The target was ATP phosphoribosyltransferase, or possibly a single domain of it: MKIVDIITESSTKLIANKKSWAEPDKRNDIQEIKTLLLAVIEARGKVLIDLNVHEKNLDAVIEALPAMKKPTVSKLYKSDYYAVETVISKNNINILIPKLKAMGAEDILELDISKIVH

The starting binder was this nanobody, numbered sequentially along its chain: QVQLQESGGGLVQAGGSLRLSCAASGRSLAKADLGWYRQAPGKERELVATITPSGTQAYADSVRGRFTIARDNAKNTVYLQMNSLNPEDTAVYYCNAEEYEEEIGDSYFYWGQGTQVTVSS

Predicted structure:
């Protein structure tokens, strides 16, 4: 048996038969399964945040977000408001939401994510 | 790794002022979001004030106009100036730092031990 990847920090591992790993079609199938399993695990600790914010507060709200990833920012139709979407960790979400609200964020949604594929 | 230590709490008469300080050791807070939170007996912890690395400030409605958050990166310290205190401000005040870590794609949160502020009528 060959360790293909470490799926989590626990002792849980994805394993494959050495013969199957050596066959190109079977390796591709195993790698597709790995991709989907890692996507579920990647999503478990994360949520999608969706909020509205007036342009005067946009830079402050973006700076307050914990991610280095650039959020999706979309201007609302015929409005000075923007929609901001980004994926963030569930860790301390109860601290983040009040901070975003204090920075001017409105209509803050916390959405579950089923899978994240990078 | 990071240790946050609050100081400056105490007993003060209504209408009075206090200045809280929170000093960090272990690493620089210059790139961290810094904040003050408070918890009164029988209540949930609530945001009081926060300040970004660029210096943008935000306040809870209940303290806006009376409290001022400031950071001094050279001293690795964040402050809360509290003016026009009233008995409803009585709580344990906690310093908080949130720092994004690129290697994990997530933030670390650090908390102080808290300092008691008591406002007598």
């Amino acid at each position: 048996m060959k360790i293909v990847d470490i799926i989590t920090e626990s002792s849980t591992k994805l394993i494959a038969n050495k013969k199957s790993w050596a066959e190109p079609d079977k390796r591709n199938d195993i790698q597709e399964i790995k991709t989907l399993l890692l996507a579920v695990i990647e999503a478990r600790g994360k949520v999608l945040i969706d909020l509205n914010v007036h342009e005067k507060n946009l830079d402050a709200v973006i700076e307050a977000l914990p991610a280095m990833k650039k959020p999706t920012v979309s201007k609302l139709y015929k409005s000075d408001y923007y929609a901001v979407e980004t994926v963030i960790s569930k860790n301390n979400i109860n601290i983040l939401i009040p901070k975003l609200k204090a920075m001017g964020a409105e209509d803050i949604l916390e959405l579950d994510i089923s899978k994240i594929v990078h | 790794q990071v240790q946050l230590q609050e100081s400056g709490g105490g007993l003060v008469q209504a209408g009075g002022s206090l200045r809280l300080s929170c000093a960090a050791s272990g690493r620089s807070l210059a790139k961290a979001d810094l904040g003050w939170y408070r918890q009164a007996p029988g209540k949930e912890r609530e945001l009081v004030a926060t300040i970004t690395p660029s210096g943008t400030q935000a306040y809870a409605d209940s303290v806006r106009g009376r409290f001022t958050i400031a950071r001094d990166n050279a001293k690795n310290t964040v402050y809360l100036q509290m003016n026009s205190l009233n008995p409803e401000d009585t709580a344990v005040y906690y310093c908080n730092a949130e720092e994004y870590e690129e290697e994990i794609g997530d933030s670390y949160f650090y908390w102080g031990q808290g300092t008691q502020v008591t406002v007598s009528s």

All structures and binding outcomes here were computed, not measured.

Trial 1 made two substitutions in the binder, D33R in CDR1 and T50E in CDR2. With them, the nanobody was predicted to bind less avidly than the baseline, which at this point was the starting design. One substitution reversed a negative charge and the other added one. Neither design could be placed reliably on the target, so there were no contacts to explain the drop, and both substitutions were discarded.

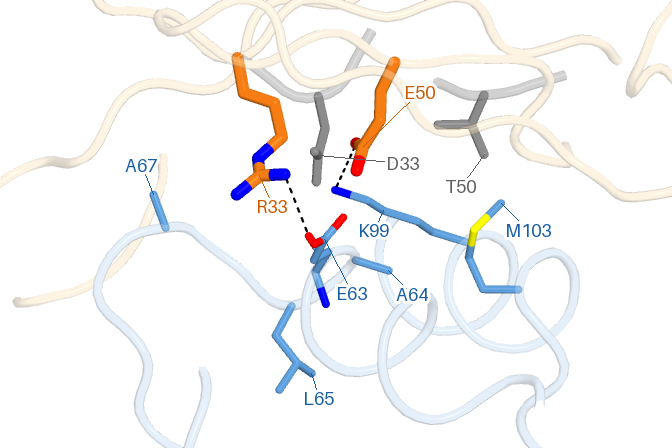
D33R and T50E with target residues including E63, A64 and K99, with old side chains in gray, new ones in orange and the target's residues in blue. In every panel, a dashed line is a polar contact in that particular model; the description keeps to bonds found in a majority of the models.

Trial 2 tried D106E in CDR3. The short version: likely no change in binding. Glutamate kept aspartate's negative charge and carried it one carbon further out. The binder's position on the target remained uncertain, and D106 was retained.

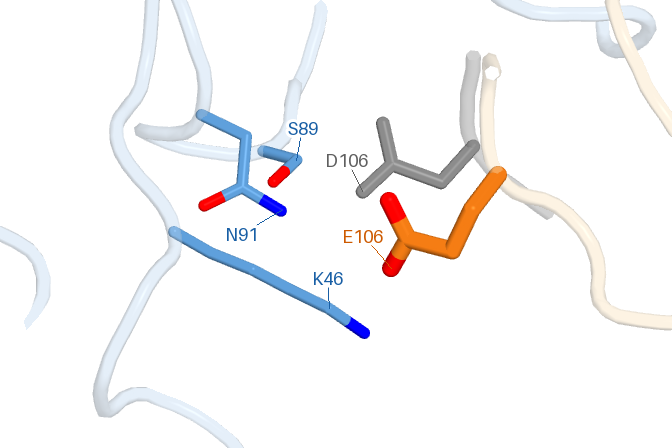
D106E with the target's K46, S89 and N91.

Trial 3 made T52R in CDR2, and the predicted binding verdict was that it worsened. A compact, neutral side chain became a long, positive one. With no dependable placement before or after, the loss could not be traced to a contact. T52 stayed.

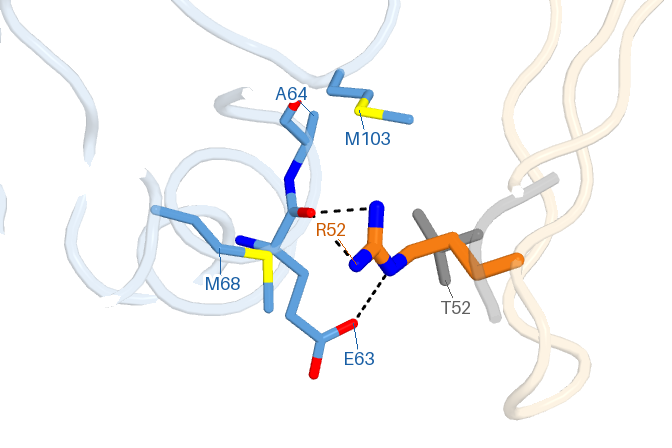
T52R with the target's E63, A64, M68 and M103.

Trial 4 combined E98R and Y100M in CDR3. This binder was expected to bind about as avidly as the baseline. Unlike the baseline, it did settle into a definite position. Its M100 lay against the target's A64, L65 and P66, a reasonable home for a nonpolar side chain. Its R98 hydrogen-bonded to the backbone of the target's A64, but also brought a positive charge close to the target's positive K99. That repulsion may have offset the useful contacts. Neither substitution was kept.

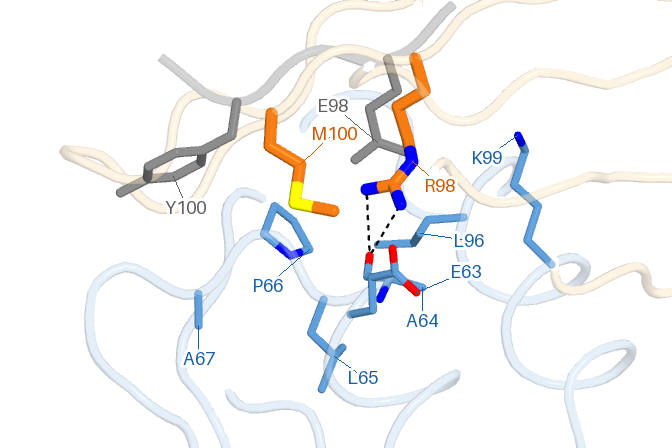
Y100M and E98R with target residues including A64, L65, P66 and K99.

Trial 5 tested A58G in CDR2, and the upshot was likely better binding. Removing a single methyl group took the design from an uncertain placement to a well-defined one, in which G58 only grazed the target's A102 and M103. Next door, the binder's Y59 made a backbone-to-backbone hydrogen bond with the target's A102.

So light a touch from glycine was unlikely to explain the gain by itself. More plausibly, losing the side chain let this stretch of backbone approach the target closely, or take a shape that alanine disfavored. A58G became part of the baseline.

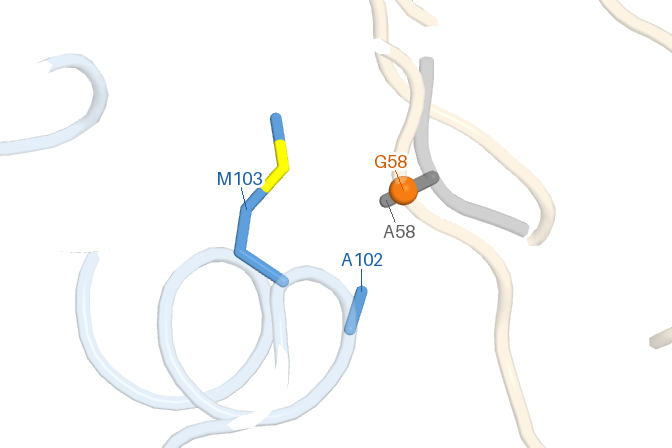
A58G with the target's A102 and M103.

Trial 6 made G58V and Y59S in CDR2, along with F109I in CDR3. The computed verdict on binding: much worse. In the baseline, the binder's G58 and Y59 sat by the target's A102, while its F109 rested against the target's N92 and I95. The variant had no reliable placement. A branched valine may have crowded the close approach at 58, but two aromatic rings were removed at the same time, so the cause could not be singled out. All three substitutions were dropped.

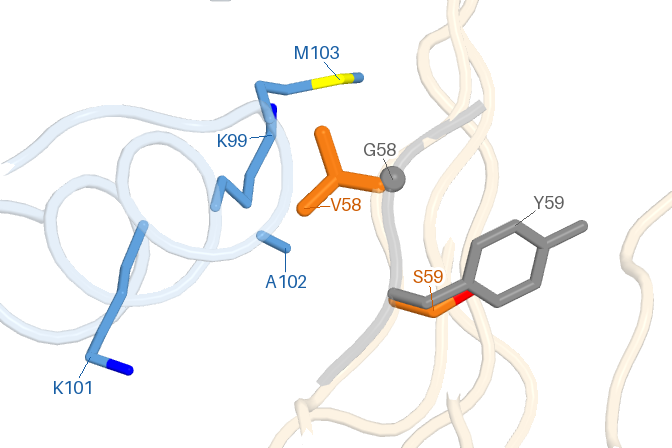
G58V and Y59S laid onto the baseline's pose, with the target's K99, K101, A102 and M103.

Trial 7 changed CDR2 with T56S, G58N and Y59K. The resulting binder was predicted to bind far less avidly than the baseline. The binder's T56 had nestled against the target's A60 and M103 and hydrogen-bonded to its E63. Serine kept the hydroxyl but gave up a methyl group, asparagine put a side chain back at 58, and lysine added a charge beside it. The model could no longer position the binder with confidence. Any of the three could have contributed, and none was carried forward.

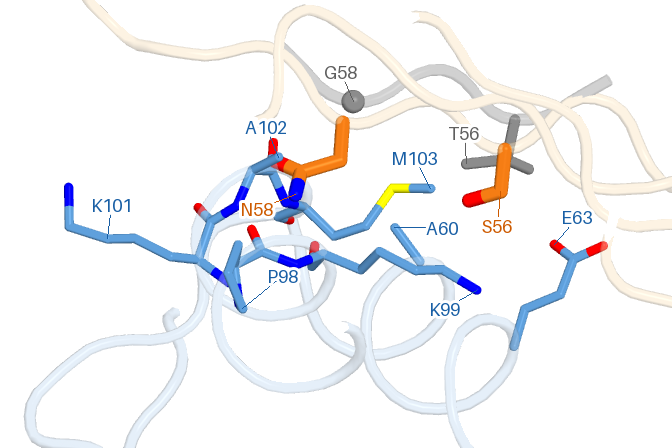
T56S and G58N laid onto the baseline's pose, with target residues including A60, E63, A102 and M103.

Trial 8 paired S54G with T56K, both in CDR2. In short, binding was likely better. The binder's S54 had hydrogen-bonded to the target's E63, and G54 made such a bond through its backbone. K56 gave up threonine's hydrogen bond to the target's E63 and its contact with M103, lying instead along the target's D59, A60 and E63. Elsewhere, the binder's D106 lost a hydrogen bond to the target's N92.

A positive lysine plausibly suited this acidic stretch of helix, although no salt bridge appeared, and glycine may have helped the loop turn against it. The credit could not be divided, and both substitutions joined the baseline.

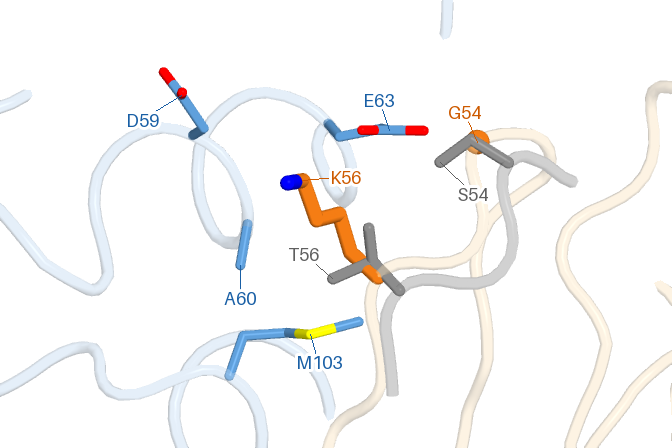
T56K and S54G with the target's D59, A60, E63 and M103.

Trial 9 made G58S alone, and the verdict was a large fall in predicted binding. Glycine's light contact with the target's A102 and M103 gave way to a binder with no settled position. This isolated what trials 6 and 7 could not: even a small side chain at 58 was enough to do the damage. Together with the gain from removing alanine, it suggested that the site needed either the space glycine leaves or its backbone freedom. G58 stayed.

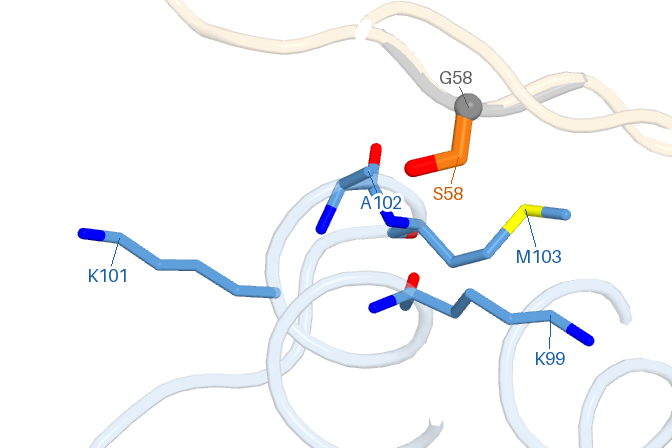
G58S laid onto the baseline's pose, with the target's K99, K101, A102 and M103.

Trial 10 combined K56F in CDR2 with Y100F in CDR3. This variant was expected to bind much less avidly than the baseline. The binder's K56 had lain along the target's D59, A60 and E63, and its Y100 against the target's P66 and A67. After the change, no trustworthy placement remained. Setting a rigid, nonpolar ring beside two acidic residues looked more disruptive than removing tyrosine's hydroxyl, though this trial could not separate the two. The pair was rejected.

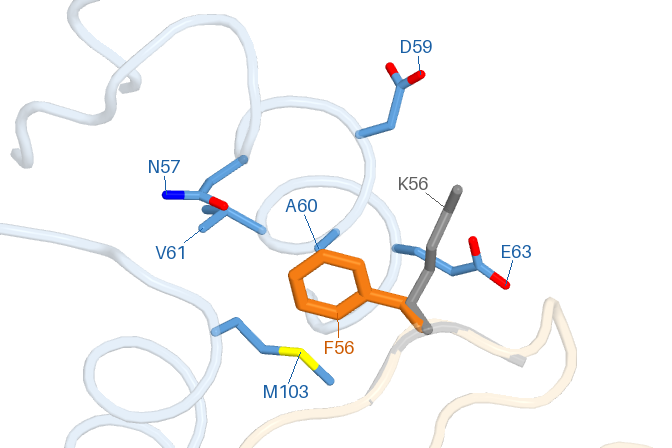
K56F laid onto the baseline's pose, with target residues including D59, A60 and E63.

Trial 11 made K56Y and Q57A in CDR2, plus F109Y in CDR3. The brief answer: likely far worse binding. The binder's Q57 had only brushed the target's M103, whereas its K56 met the acidic helix and its F109 met the target's N92 and I95. Again the placement became unreliable. A second failure with a ring at 56 hinted that the site preferred a flexible, positive side chain, but the lost glutamine or the new hydroxyl at 109 could also have mattered. The baseline was unchanged.

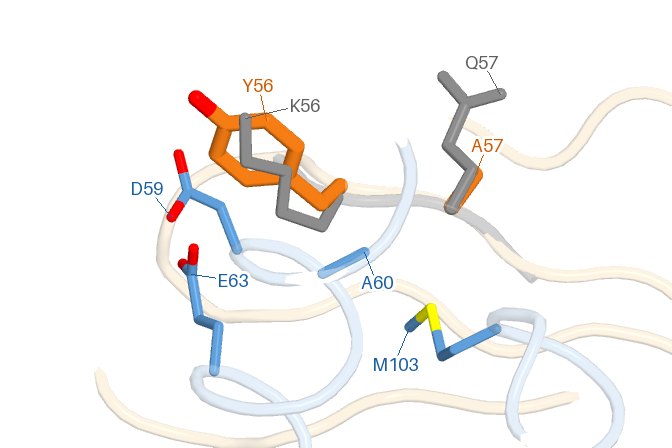
K56Y and Q57A laid onto the baseline's pose, with the target's D59, A60, E63 and M103.

Trial 12 brought together G58K and Y59V in CDR2 and F109I in CDR3. Binding, as modelled, worsened sharply. With no clear position for the variant, neither the CDR2 contacts around the target's A102 nor the CDR3 contacts with its N92 and I95 could be confirmed. Since serine at 58 had been too much, lysine there was probably enough to account for the loss. The trial therefore said little about the other two substitutions, and none was kept.

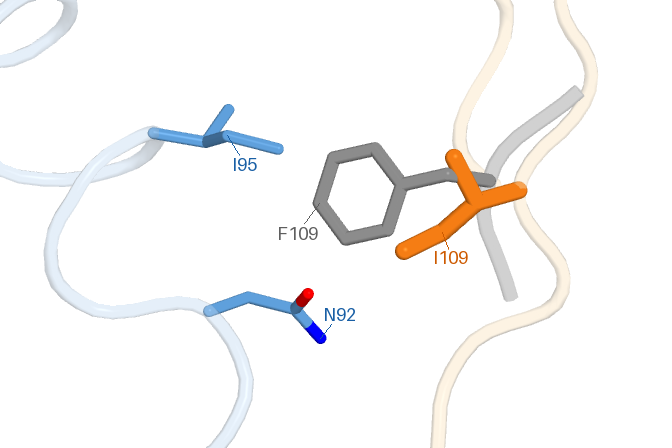
F109I laid onto the baseline's pose, with the target's N92 and I95.

Trial 13 tried T52S and G54A in CDR2 with Y100L in CDR3. The binder carrying them was predicted to bind far less avidly than the baseline. Its T52 had both pressed against and hydrogen-bonded to the target's E63, which the backbone of its G54 also engaged. The variant could not be located reliably on the target. Taking a methyl group from 52 and adding one at 54 may have disturbed that arrangement, while leucine removed the flat ring that had faced the target's P66 and A67. These effects were inseparable, and all three substitutions were discarded.

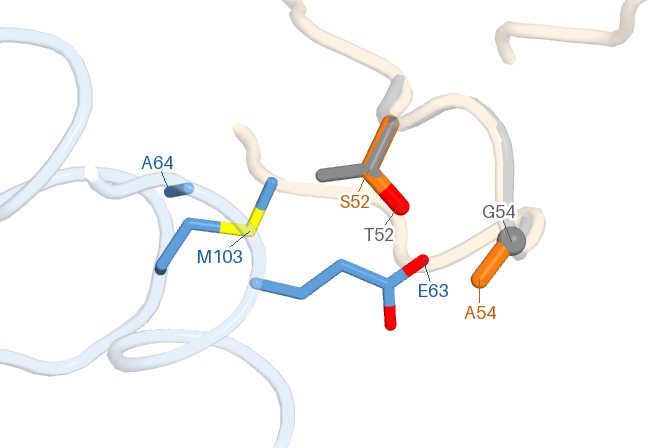
T52S and G54A laid onto the baseline's pose, with the target's E63, A64 and M103.

Trial 14 tested Y59E in CDR2. The short version was that binding likely stayed about the same. Tyrosine's backbone hydrogen bond with the target's A102 faded to a slight touch from glutamate, and the binder's D33 lost its salt bridge with the target's K99. The contacts did not explain why these losses cost so little. Still, the result suggested that the ring at 59 was dispensable, in keeping with position 58 being the larger problem in trials 6, 7 and 12. Y59 was retained.

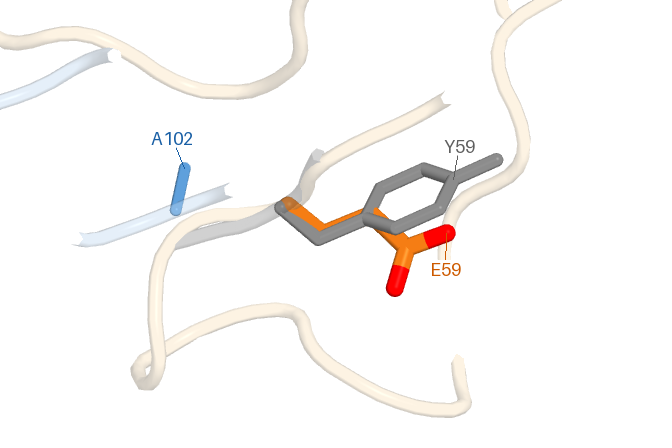
Y59E with the target's A102.

Trial 15 made D33I in CDR1, with Y100F and E102R in CDR3. The predicted binding verdict: improved. At binder position 33, the salt bridge with the target's K99 gave way to isoleucine nestling against the target's A64 and K99, whose long carbon chain can partner a nonpolar group. The ring at binder position 100 shifted from the target's P66 and A67 to its A64, L65 and P66. The binder's E102 had made no steady contact, but R102 hydrogen-bonded to the backbone of the target's L65 and A67, a natural role for arginine's hydrogen-bond donors.

Other contacts moved too. The binder's G105 gained a backbone-to-backbone hydrogen bond with the target's S89. The binder's D106 traded close packing with the target's N91 for packing with S89, and recovered its hydrogen bond to N92. Meanwhile the binder's K56 no longer lay against the target's E63.

Better nonpolar contact and a more firmly anchored CDR3 could explain the gain, but no one substitution could claim it. The presence of Y100F in an improved design did point further toward K56F as the trouble in trial 10. All three substitutions entered the baseline.

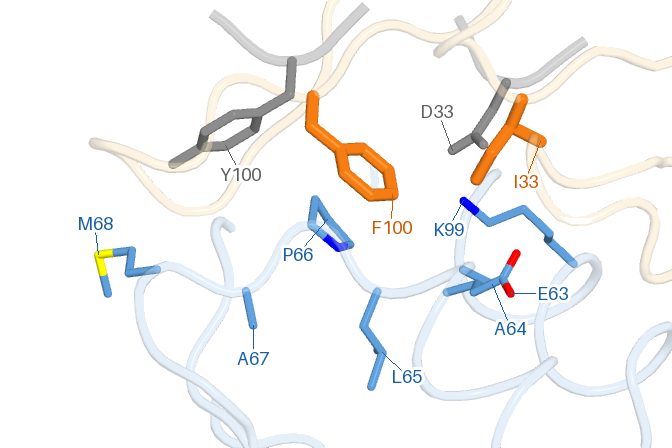
Y100F and D33I with target residues including A64, L65, P66, A67 and K99.

Trial 16 made S107T in CDR3, and this binder was expected to bind less avidly than the baseline. The binder's S107 had made a backbone hydrogen bond to the target's N92, whereas T107 only skimmed the target's P66 and N92. The binder's F100 slid off the target's A64 and L65 toward A67, and the backbone bond from its G54 to the target's E63 disappeared. New contacts, from the binder's T50 to the target's K99 and from its K56 to the target's E63, evidently did not compensate. Threonine's branch may have nudged the loop and shifted the whole interface. S107 stayed.

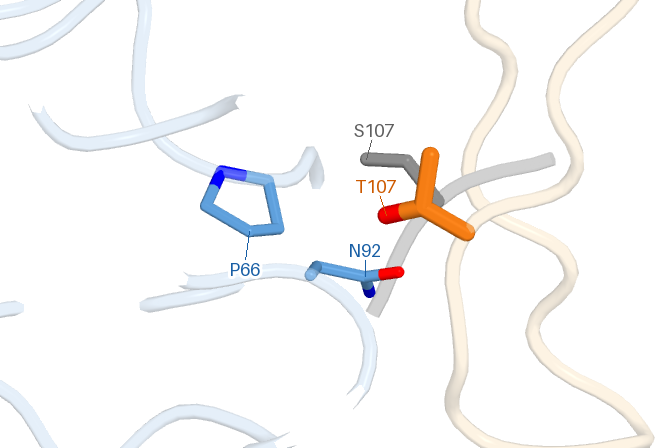
S107T with the target's P66 and N92.

The best design overall came from trial 15 and carried D33I, S54G, T56K, A58G, Y100F and E102R. It had a confidently modelled interface and was predicted to bind far better than the starting design.

Its sequence was: QVQLQESGGGLVQAGGSLRLSCAASGRSLAKAILGWYRQAPGKERELVATITPGGKQGYADSVRGRFTIARDNAKNTVYLQMNSLNPEDTAVYYCNAEEFEREIGDSYFYWGQGTQVTVSS

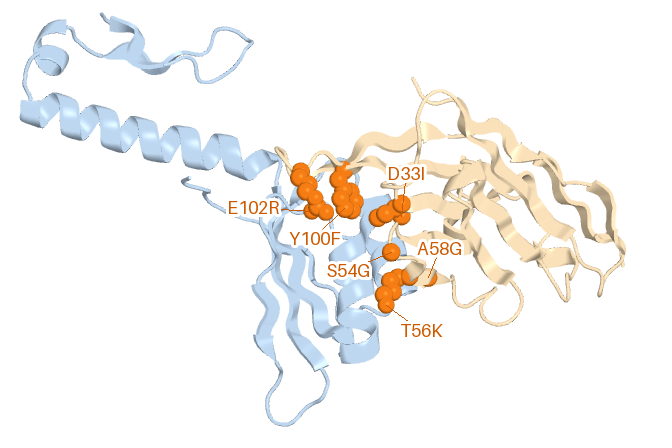
The whole final complex, with the target in pale blue, the binder in pale orange and the side chains that differ from the start as orange spheres.

For this target, the predictions favored a CDR2 able to sit close to the helices. The clearest requirement was glycine at binder position 58, beside the target's A102 and M103. The neighboring binder position 59 bonded through its backbone and tolerated glutamate. The target's E63 was met by the binder's small, hydroxyl-bearing T52 and the backbone of G54, with a flexible, positive K56 resting nearby on the target's A60. The evidence for 54 and 56 came only from combined substitutions.

The favored design also covered the target's A64 to P66, I95, P98 and K99 with nonpolar side chains: the binder's I33, F100, F109 and framework L47. Its negative E98 formed a salt bridge with the target's K99, and its R102 donated hydrogen bonds to the backbone of the target's L65 and A67. The binder's small G105, D106 and S107 supplied hydrogen bonds to the target's S89, N91 and N92.

The predictions argued most strongly against any side chain at binder position 58, and also against threonine at 107 and, in the starting design, arginine at 52. More tentatively, they discouraged aromatic rings at binder position 56 and a positive charge beside the target's K99.